The site on this VanZ-like domain-containing protein poses a problem of mixed chemistry: a long, greasy helical surface carries arginines toward one end and glutamines toward the other. A binder has to cover the hydrocarbon without leaving polar groups stranded. All structures and outcomes here are computed by a model, and no binding has been measured.

Target sequence: MRVVLRWLPALLTGLFIFWLSSQTGPQLKQVGLDKDEIHIVGHFWMFFVLSVCLYRAIKNPFIAVLISFIYAVTDEYHQTFVFGRSASLKDLLNDTLSASAAALLIWKSYPKLPKILKNWLSV

Starting binder, with two helices and 66 residues: SSKEYMTQIFILYGLIMIAEALIVASEGDPELQRYYIREFIRLVIEIIEKMKEYHEAAPEEIAANQ

This is the structural model for those sequences.
Amino acid sequence: MRVVLRWLPALLTGLFIFWLSSQTGPQLKQVGLDKDEIHIVGHFWMFFVLSVCLYRAIKNPFIAVLISFIYAVTDEYHQTFVFGRSASLKDLLNDTLSASAAALLIWKSYPKLPKILKNWLSV
Amino acid sequence: SSKEYMTQIFILYGLIMIAEALIVASEGDPELQRYYIREFIRLVIEIIEKMKEYHEAAPEEIAANQ
Repeated sequence: MRVVLRWLPALLTGLFIFWLSSQTGPQLKQVGLDKDEIHIVGHFWMFFVLSVCLYRAIKNPFIAVLISFIYAVTDEYHQTFVFGRSASLKDLLNDTLSASAAALLIWKSYPKLPKILKNWLSV
Repeated sequence: SSKEYMTQIFILYGLIMIAEALIVASEGDPELQRYYIREFIRLVIEIIEKMKEYHEAAPEEIAANQ
């Protein structure tokens, strides 16, 4: 039971990223999520959150980044099958940089993190 | 509509993540857990009511077809 709880945020975040990547180019345009700045910020935020959730599940920042990178590659591959979407090296680099920033923050700044976040991370 | 559907999924993801965080934050404190459950239910009800108001204020099919 505790293993499922530790993984739940990572799984939910991964499913949410997959759902976003399944939206067609026109669907994203309808809601304004196709704009370059929003797209870059959205990717950064989602993979930052994913990396944090993976750290919670695995307790190893390097493995969290590795899995986040692998997921980012599969996400870009998945997008080649979605109408109006394509694989983007820029997105892959942004995703990996985001995941790395999250891991670095946790690894180097853990004592300075808010208590509520440390409690959540230590589940 | 497509916009409504996407909004509902964003909200659902957010609510599930909030619920998980509240469960963790209230572990071992039954009084706090009861408080968080009540506040979470109130949040869900408010969101449902906001979604109903939005749908009624812009009833795409019903108003256009009446």

Each variant is made from the template, the best design so far. Edited residues are the binder's, and the partners they touch are the target's.

## Variant 1

The edits are lysine 3 to isoleucine, tyrosine 13 to leucine and methionine 17 to aspartate. Lys3 rests on Val31, Met17 on Pro9 and Leu12, and Tyr13 on Leu12, Phe16, Met46 and Thr13, to which it also hydrogen-bonds. The variant underperforms badly in silico, with no reliable pose. Losing the ring and placing a carboxylate against hydrocarbon are both plausible costs.

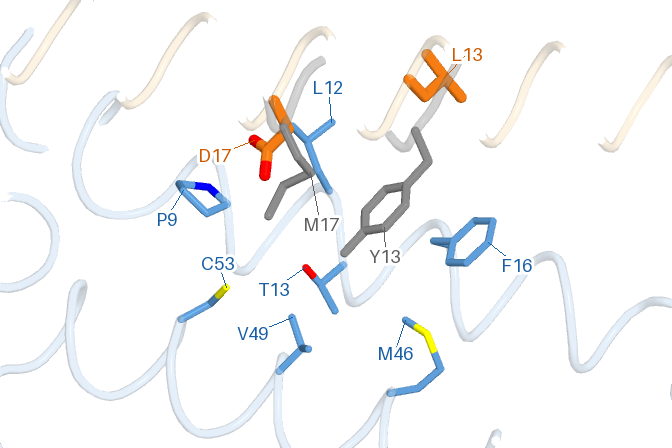
Tyrosine 13 to leucine and methionine 17 to aspartate, overlaid on the template pose near target Pro9, Thr13 and Phe16, with old side chains gray, new ones orange and target residues blue. These views use one predicted model apiece and draw its polar contacts as dashes; only those that persist from model to model count as bonds in the text.

## Variant 2

Glutamate 20 to leucine replaces a residue that touches Leu5 and Pro9, forms a salt bridge with Arg56 and hydrogen-bonds to Trp120. Alone, it underperforms by a wide margin in silico. The model cannot place the binder with confidence, suggesting that those polar links anchor it.

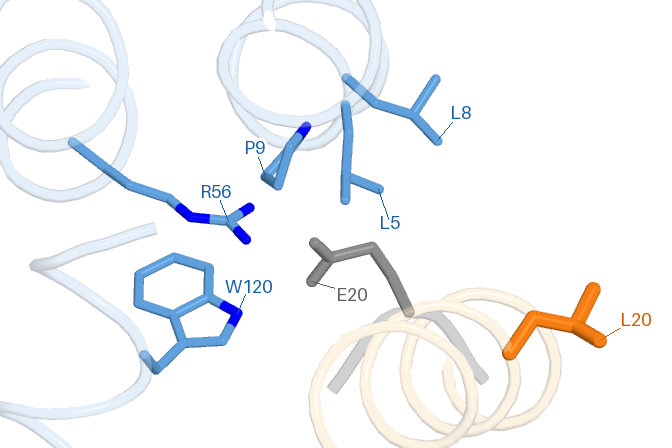
Glutamate 20 to leucine, overlaid on the template pose near target Arg56 and Trp120.

## Variant 3

Phenylalanine 10 to isoleucine affects packing on Phe16, Trp19, Leu20 and Leu33. With it come tyrosine 13 to leucine, beside Thr13, and glutamate 20 to alanine, opposite Arg56. In silico the combination greatly underperforms, and its placement is uncertain. Losing Glu20 could suffice to explain this.

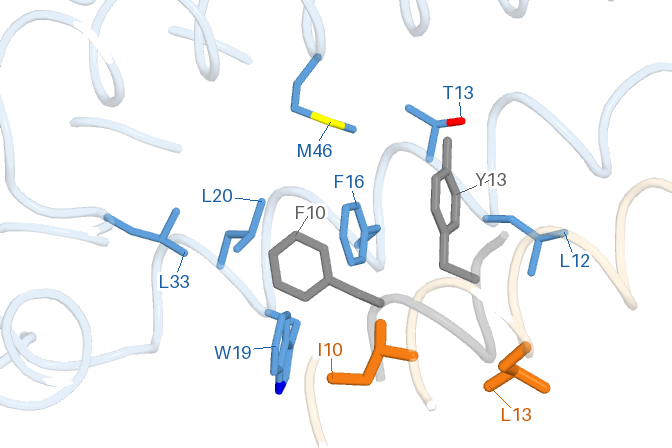
Tyrosine 13 to leucine and phenylalanine 10 to isoleucine, overlaid on the template pose near target Phe16 and Trp19.

## Variant 4

This variant combines serine 2 to alanine, methionine 17 to lysine and tyrosine 54 to phenylalanine. Ser2 hydrogen-bonds to Gln30, Met17 covers Pro9 and Leu12, and Tyr54 has no lasting partner. It far outperforms the template in silico and replaces it.

The pose shifts. Ala2 touches Gln30, Lys17 hydrogen-bonds to Thr13 and the Pro9 backbone, and Phe54 settles against Trp19, Gln23, Gln27 and Val31. Binder Phe40 reaches Leu8 and Leu12, while the first helix gives up some packing. Recruiting the second helix probably helps, though no edit is isolated.

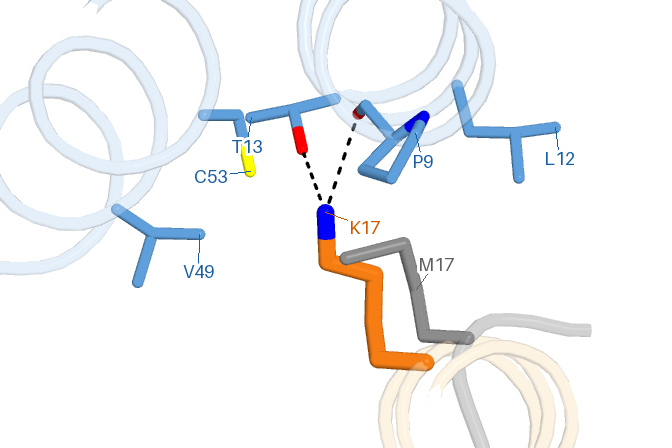
Methionine 17 to lysine near target Pro9 and Thr13.

## Variant 5

Glutamate 20 to valine and alanine 21 to proline accompany phenylalanine 54 to tyrosine. Glu20 holds Arg56 and Trp120, Ala21 grazes Trp120, and Phe54 lies against Trp19 and its neighbors. The variant underperforms severely in silico and lacks a dependable pose. Besides losing the salt bridge, it introduces a proline likely to distort the helix.

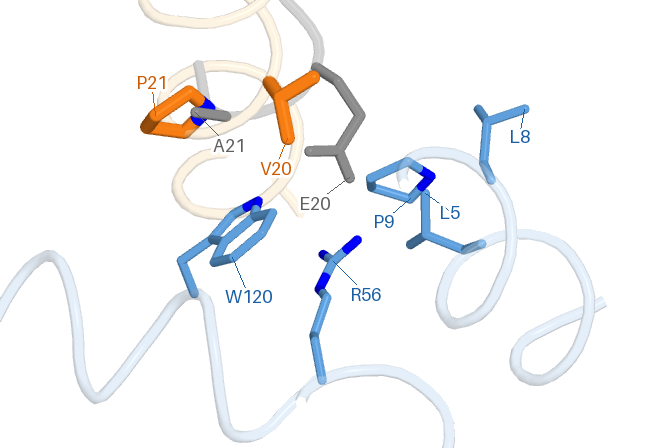
Glutamate 20 to valine and alanine 21 to proline, overlaid on the template pose near target Arg56 and Trp120.

## Variant 6

Alanine 58 to threonine alters a residue that brushes Gln27 and Gln30. The result is roughly level in silico, so the template stays. Thr58 hydrogen-bonds to Gln27 and touches Gln30, but binder Ala57 loses its backbone bond to Gln30, perhaps an even trade.

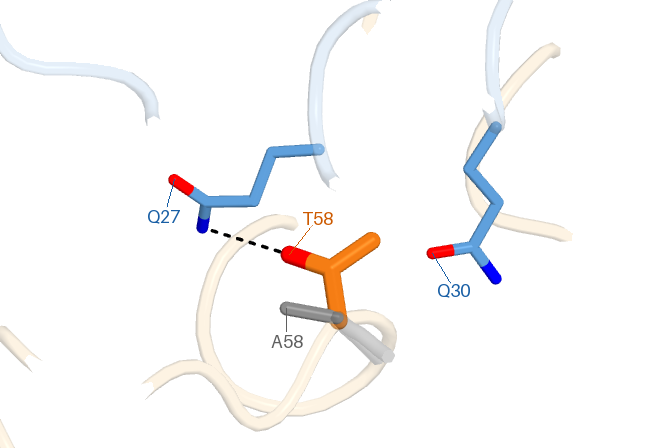
Alanine 58 to threonine beside target Gln27 and Gln30.

## Variant 7

The edits are isoleucine 9 to valine, against Phe16 and Trp19; lysine 17 to arginine, bonded to Pro9 and Thr13; and phenylalanine 40 to leucine, over Leu8 and Leu12. Together they underperform heavily in silico. Val9 and Arg17 keep those partners, but Leu40 hardly reaches Leu8. Binder Glu20 also releases Arg56 and Trp120, which may explain much of the drop.

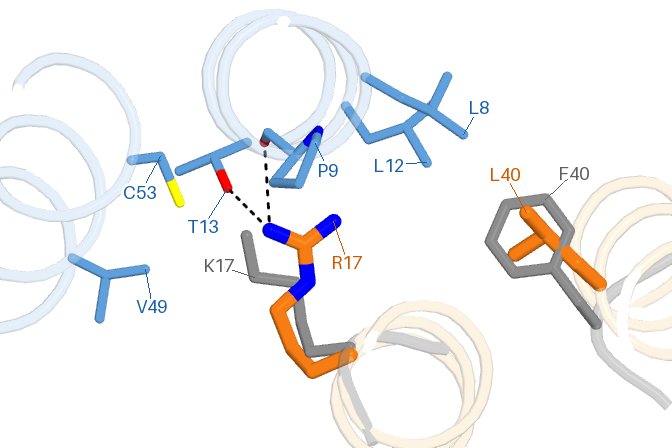
Lysine 17 to arginine and phenylalanine 40 to leucine near target Leu8, Pro9 and Thr13.

## Variant 8

Lysine 3 to serine and alanine 58 to valine change glancing contacts with Val31 and with Gln27 and Gln30, respectively. Tyrosine 13 to isoleucine changes the ring against Thr13, Phe16 and Met46. In silico this variant greatly underperforms, leaving no trustworthy pose. Tyr13, the most engaged of the three, is the likeliest loss.

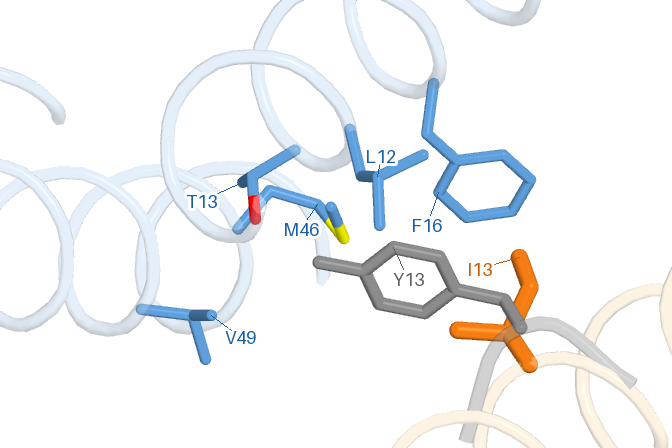
Tyrosine 13 to isoleucine, overlaid on the template pose near target Thr13, Phe16 and Met46.

## Variant 9

Lysine 17 to leucine is joined by isoleucine 47 to methionine and histidine 55 to asparagine. Lys17 bonds to Pro9 and Thr13, Ile47 has no regular partner, and His55 touches Trp19 and bonds to Gln23. The variant outperforms in silico and becomes the template.

Leu17 rests on Pro9 and Met47 reaches Phe16, while Asn55 makes only faint contact. Binder Met6 adds Leu20, and binder Ile23 adds Leu5. Broader nonpolar coverage may outweigh the lost hydrogen bonds.

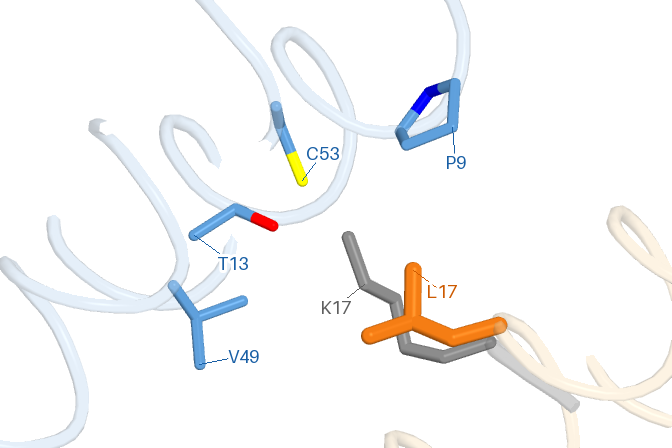
Lysine 17 to leucine near target Pro9 and Thr13.

## Variant 10

Glutamate 20 to methionine swaps the partner of Pro9, Arg56 and Trp120 for a flexible, neutral chain. It underperforms sharply in silico. Met20 lies against Leu8, Pro9 and Leu12, but that packing apparently cannot replace the carboxylate's bonds.

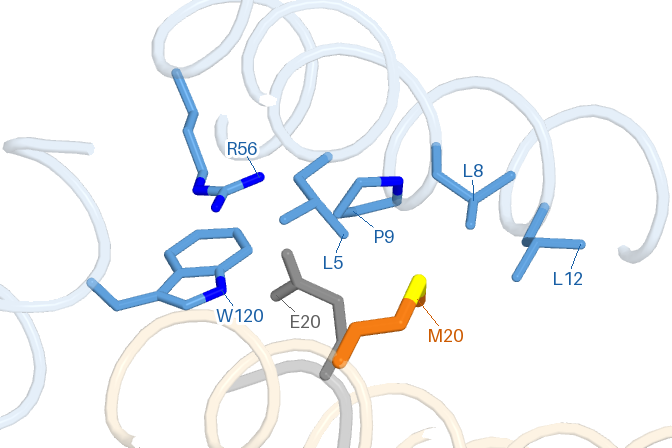
Glutamate 20 to methionine among target Pro9, Leu12, Arg56 and Trp120.

## Variant 11

The edits are methionine 6 to tyrosine, valine 24 to glutamine and methionine 51 to tyrosine. Met6 contacts Trp19, Leu20, Val31 and Leu33, Val24 meets Val123, and Met51 spans Phe16 and Trp19. The set underperforms by far in silico.

Tyr6 gains a hydrogen bond to Gln23, and Gln24 bonds to Arg56 and the Asn119 backbone. However, Tyr6 misses Leu20, Tyr51 misses Phe16, and binder Phe54 leaves Trp19 and Gln23. The rigid rings may disturb packing around them.

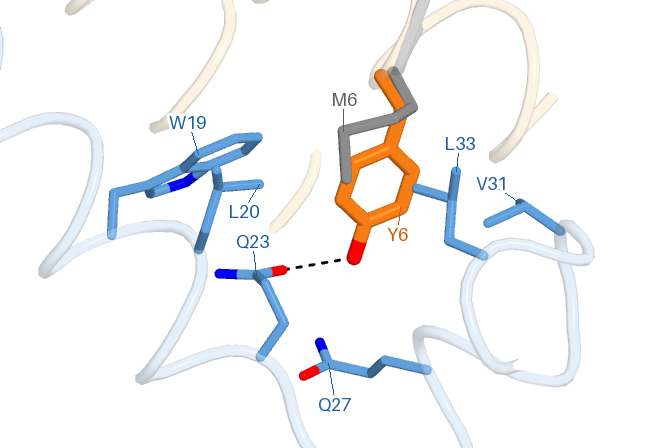
Methionine 6 to tyrosine near target Trp19, Leu20 and Gln23.

## Variant 12

Leucine 17 to valine shortens the residue on Pro9, alanine 21 to glutamine lengthens one skimming Trp120, and phenylalanine 40 to tryptophan enlarges the ring on Leu8 and Leu12. This variant underperforms in silico. Gln21 now packs against Trp120, but Val17 loses Pro9 and Trp40 retains only Leu8, suggesting a poorer fit even though binder Tyr13 and Ile16 pick up Leu12.

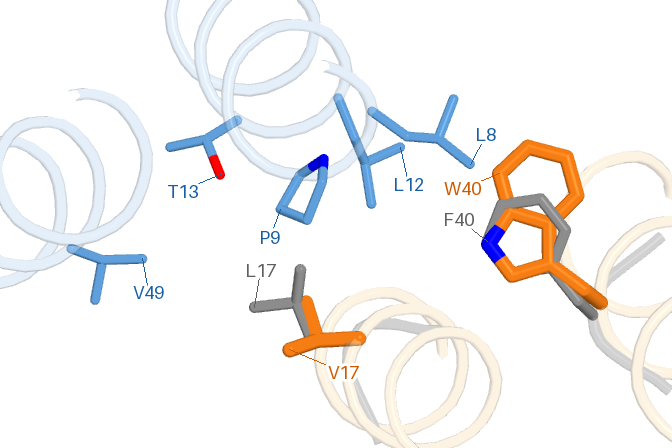
Phenylalanine 40 to tryptophan and leucine 17 to valine near target Leu8, Pro9 and Leu12.

## Variant 13

Phenylalanine 10 to alanine, tyrosine 13 to glutamine and methionine 51 to isoleucine all alter residues on Phe16, which also touch Leu20, Thr13 and Trp19, respectively. In silico, the variant underperforms. Gln13 keeps Phe16 and bonds to the Leu12 backbone, but Ala10 scarcely reaches Phe16 and Ile51 keeps only Trp19. Thinner cover over Phe16 is a likely cause.

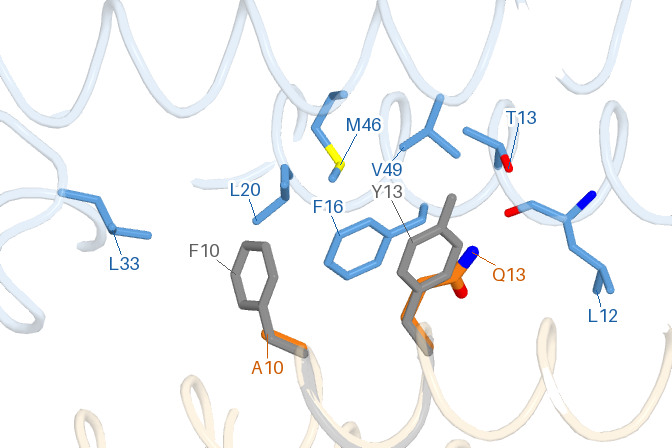
Tyrosine 13 to glutamine and phenylalanine 10 to alanine around target Phe16.

## Variant 14

Here tyrosine 13 to histidine, at Thr13, Phe16 and Met46, accompanies isoleucine 16 to arginine, just touching Leu12, and valine 24 to methionine, on Val123. The variant underperforms drastically in silico, without a credible pose. A shorter ring and a charge beside Leu12 could each contribute.

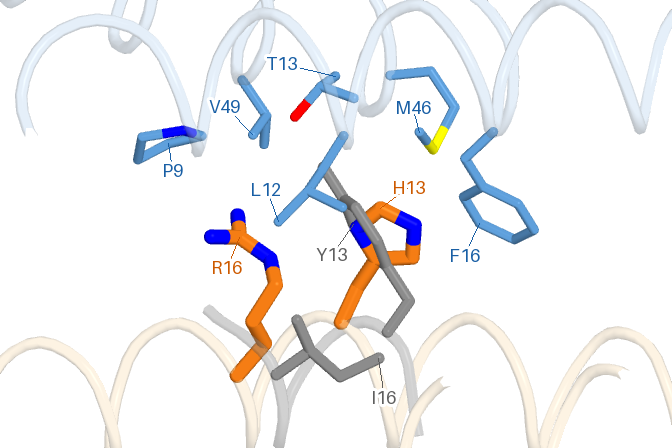
Tyrosine 13 to histidine and isoleucine 16 to arginine, overlaid on the template pose near target Leu12 and Thr13.

## Variant 15

Glutamate 60 to lysine reverses the charge of a residue touching Thr24. It outperforms in silico and is carried forward. Lys60 has no lasting target contact, but binder Glu61 now hydrogen-bonds to Gln30 and binder Ile62 packs against Gln27, while binder Ala58 loses a backbone bond to Gln27. The benefit seems indirect, perhaps from reseating the helix end.

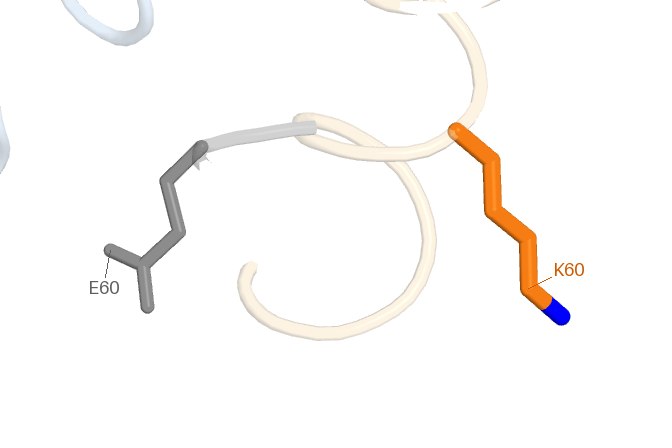
Glutamate 60 to lysine, with the old binder overlaid on the new pose and no target residue close enough to draw.

## Variant 16

Glutamine 33 to tryptophan enlarges a residue that barely meets Met1. In silico it underperforms. Trp33 does pack against Met1, but binder Lys3, Met47 and Ile62 lose Val31, Phe16 and Gln30, respectively. The added rim contact may unsettle the fit elsewhere.

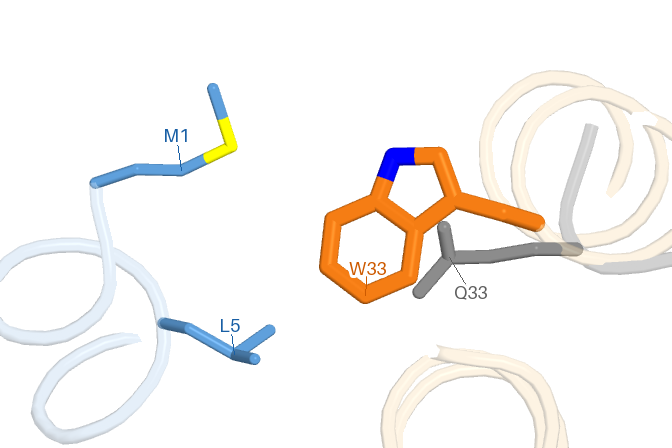
Glutamine 33 to tryptophan near target Met1 and Leu5.

## Variant 17

Lysine 3 to glutamate flips the charge resting on Val31. The edit underperforms in silico. Glu3 hardly touches Val31, and the Glu61 and Ile62 contacts gained in variant 15 disappear. A shorter chain, or repulsion from the binder's acidic tail, could be responsible.

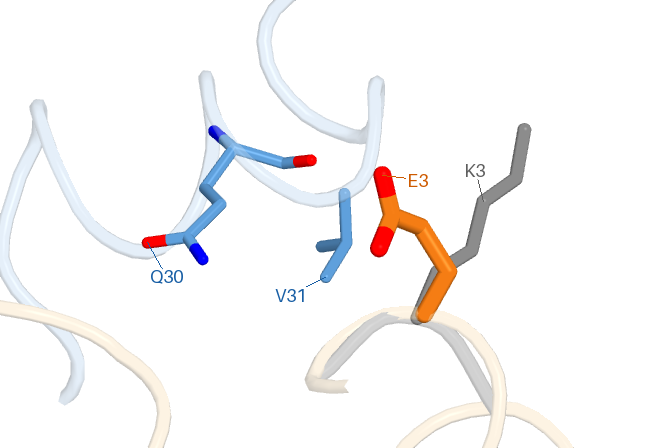
Lysine 3 to glutamate beside target Gln30 and Val31.

## Variant 18

The edits are methionine 6 to phenylalanine, amid Trp19, Leu20, Val31 and Leu33; asparagine 55 to phenylalanine, grazing Trp19 and Gln23; and isoleucine 62 to glutamine, on Pro26, Gln27 and Gln30. The variant falls far behind, underperforming in silico. Phe6 keeps the same partners, but Phe55 only brushes Gln27, Gln62 disengages, and binder Glu61 loses its bond to Gln30. A loosened tail probably contributes.

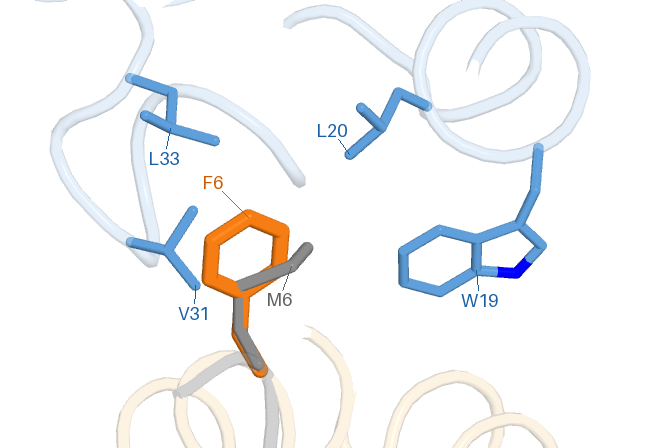
Methionine 6 to phenylalanine among target Trp19, Leu20, Val31 and Leu33.

## Variant 19

Isoleucine 9 to alanine and phenylalanine 10 to asparagine trim residues covering Phe16, Trp19 and Leu20, while glutamate 27 to proline replaces the loop's salt-bridge partner for Arg2. The combination underperforms in silico. Ala9 retains only Trp19, Asn10 only Phe16, and Pro27 nothing steady. New hydrogen bonds from binder Asn55 to Trp19 and Gln23 apparently do not compensate.

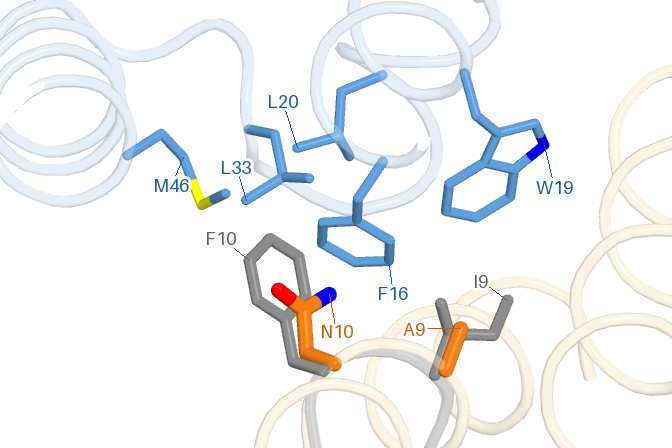
Phenylalanine 10 to asparagine and isoleucine 9 to alanine near target Phe16, Trp19 and Leu20.

## What the target wants

The best design is variant 15, which also carries the edits of variants 4 and 9. It far outperforms the start in silico, and its interface is predicted with confidence.

Final sequence: SAKEYMTQIFILYGLILIAEALIVASEGDPELQRYYIREFIRLVIEMIEKMKEFNEAAPKEIAANQ

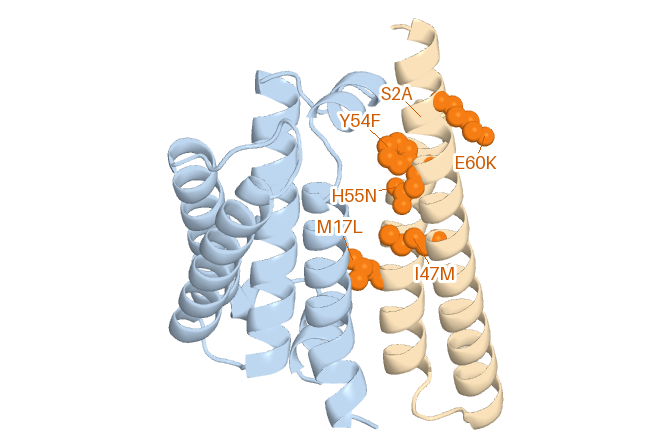
The final complex, with the target pale blue, the binder pale orange and side chains that differ from the start as orange spheres.

The predictions most clearly favor glutamate at binder position 20, facing target Arg56 and Trp120. They also favor keeping Tyr13, whose hydroxyl can bond to target Thr13 while its ring packs, although it is never edited alone.

Elsewhere, grouped edits point to well-fitted nonpolar side chains: binder Met6, Ile9, Phe10, Met47, Met51 and Phe54 over the target patch around Phe16 and Trp19, Leu17 on Pro9, and Phe40 on Leu8 and Leu12. At the edges, the models prefer lysine to glutamate at binder positions 3 and 60, with Glu61 and Ile62 against target Gln30 and Glu27 paired with Arg2.

The predictions argue against a nonpolar residue at binder position 20, trimming the side chains over target Phe16, or adding bulky rings that gain a contact at the expense of established packing.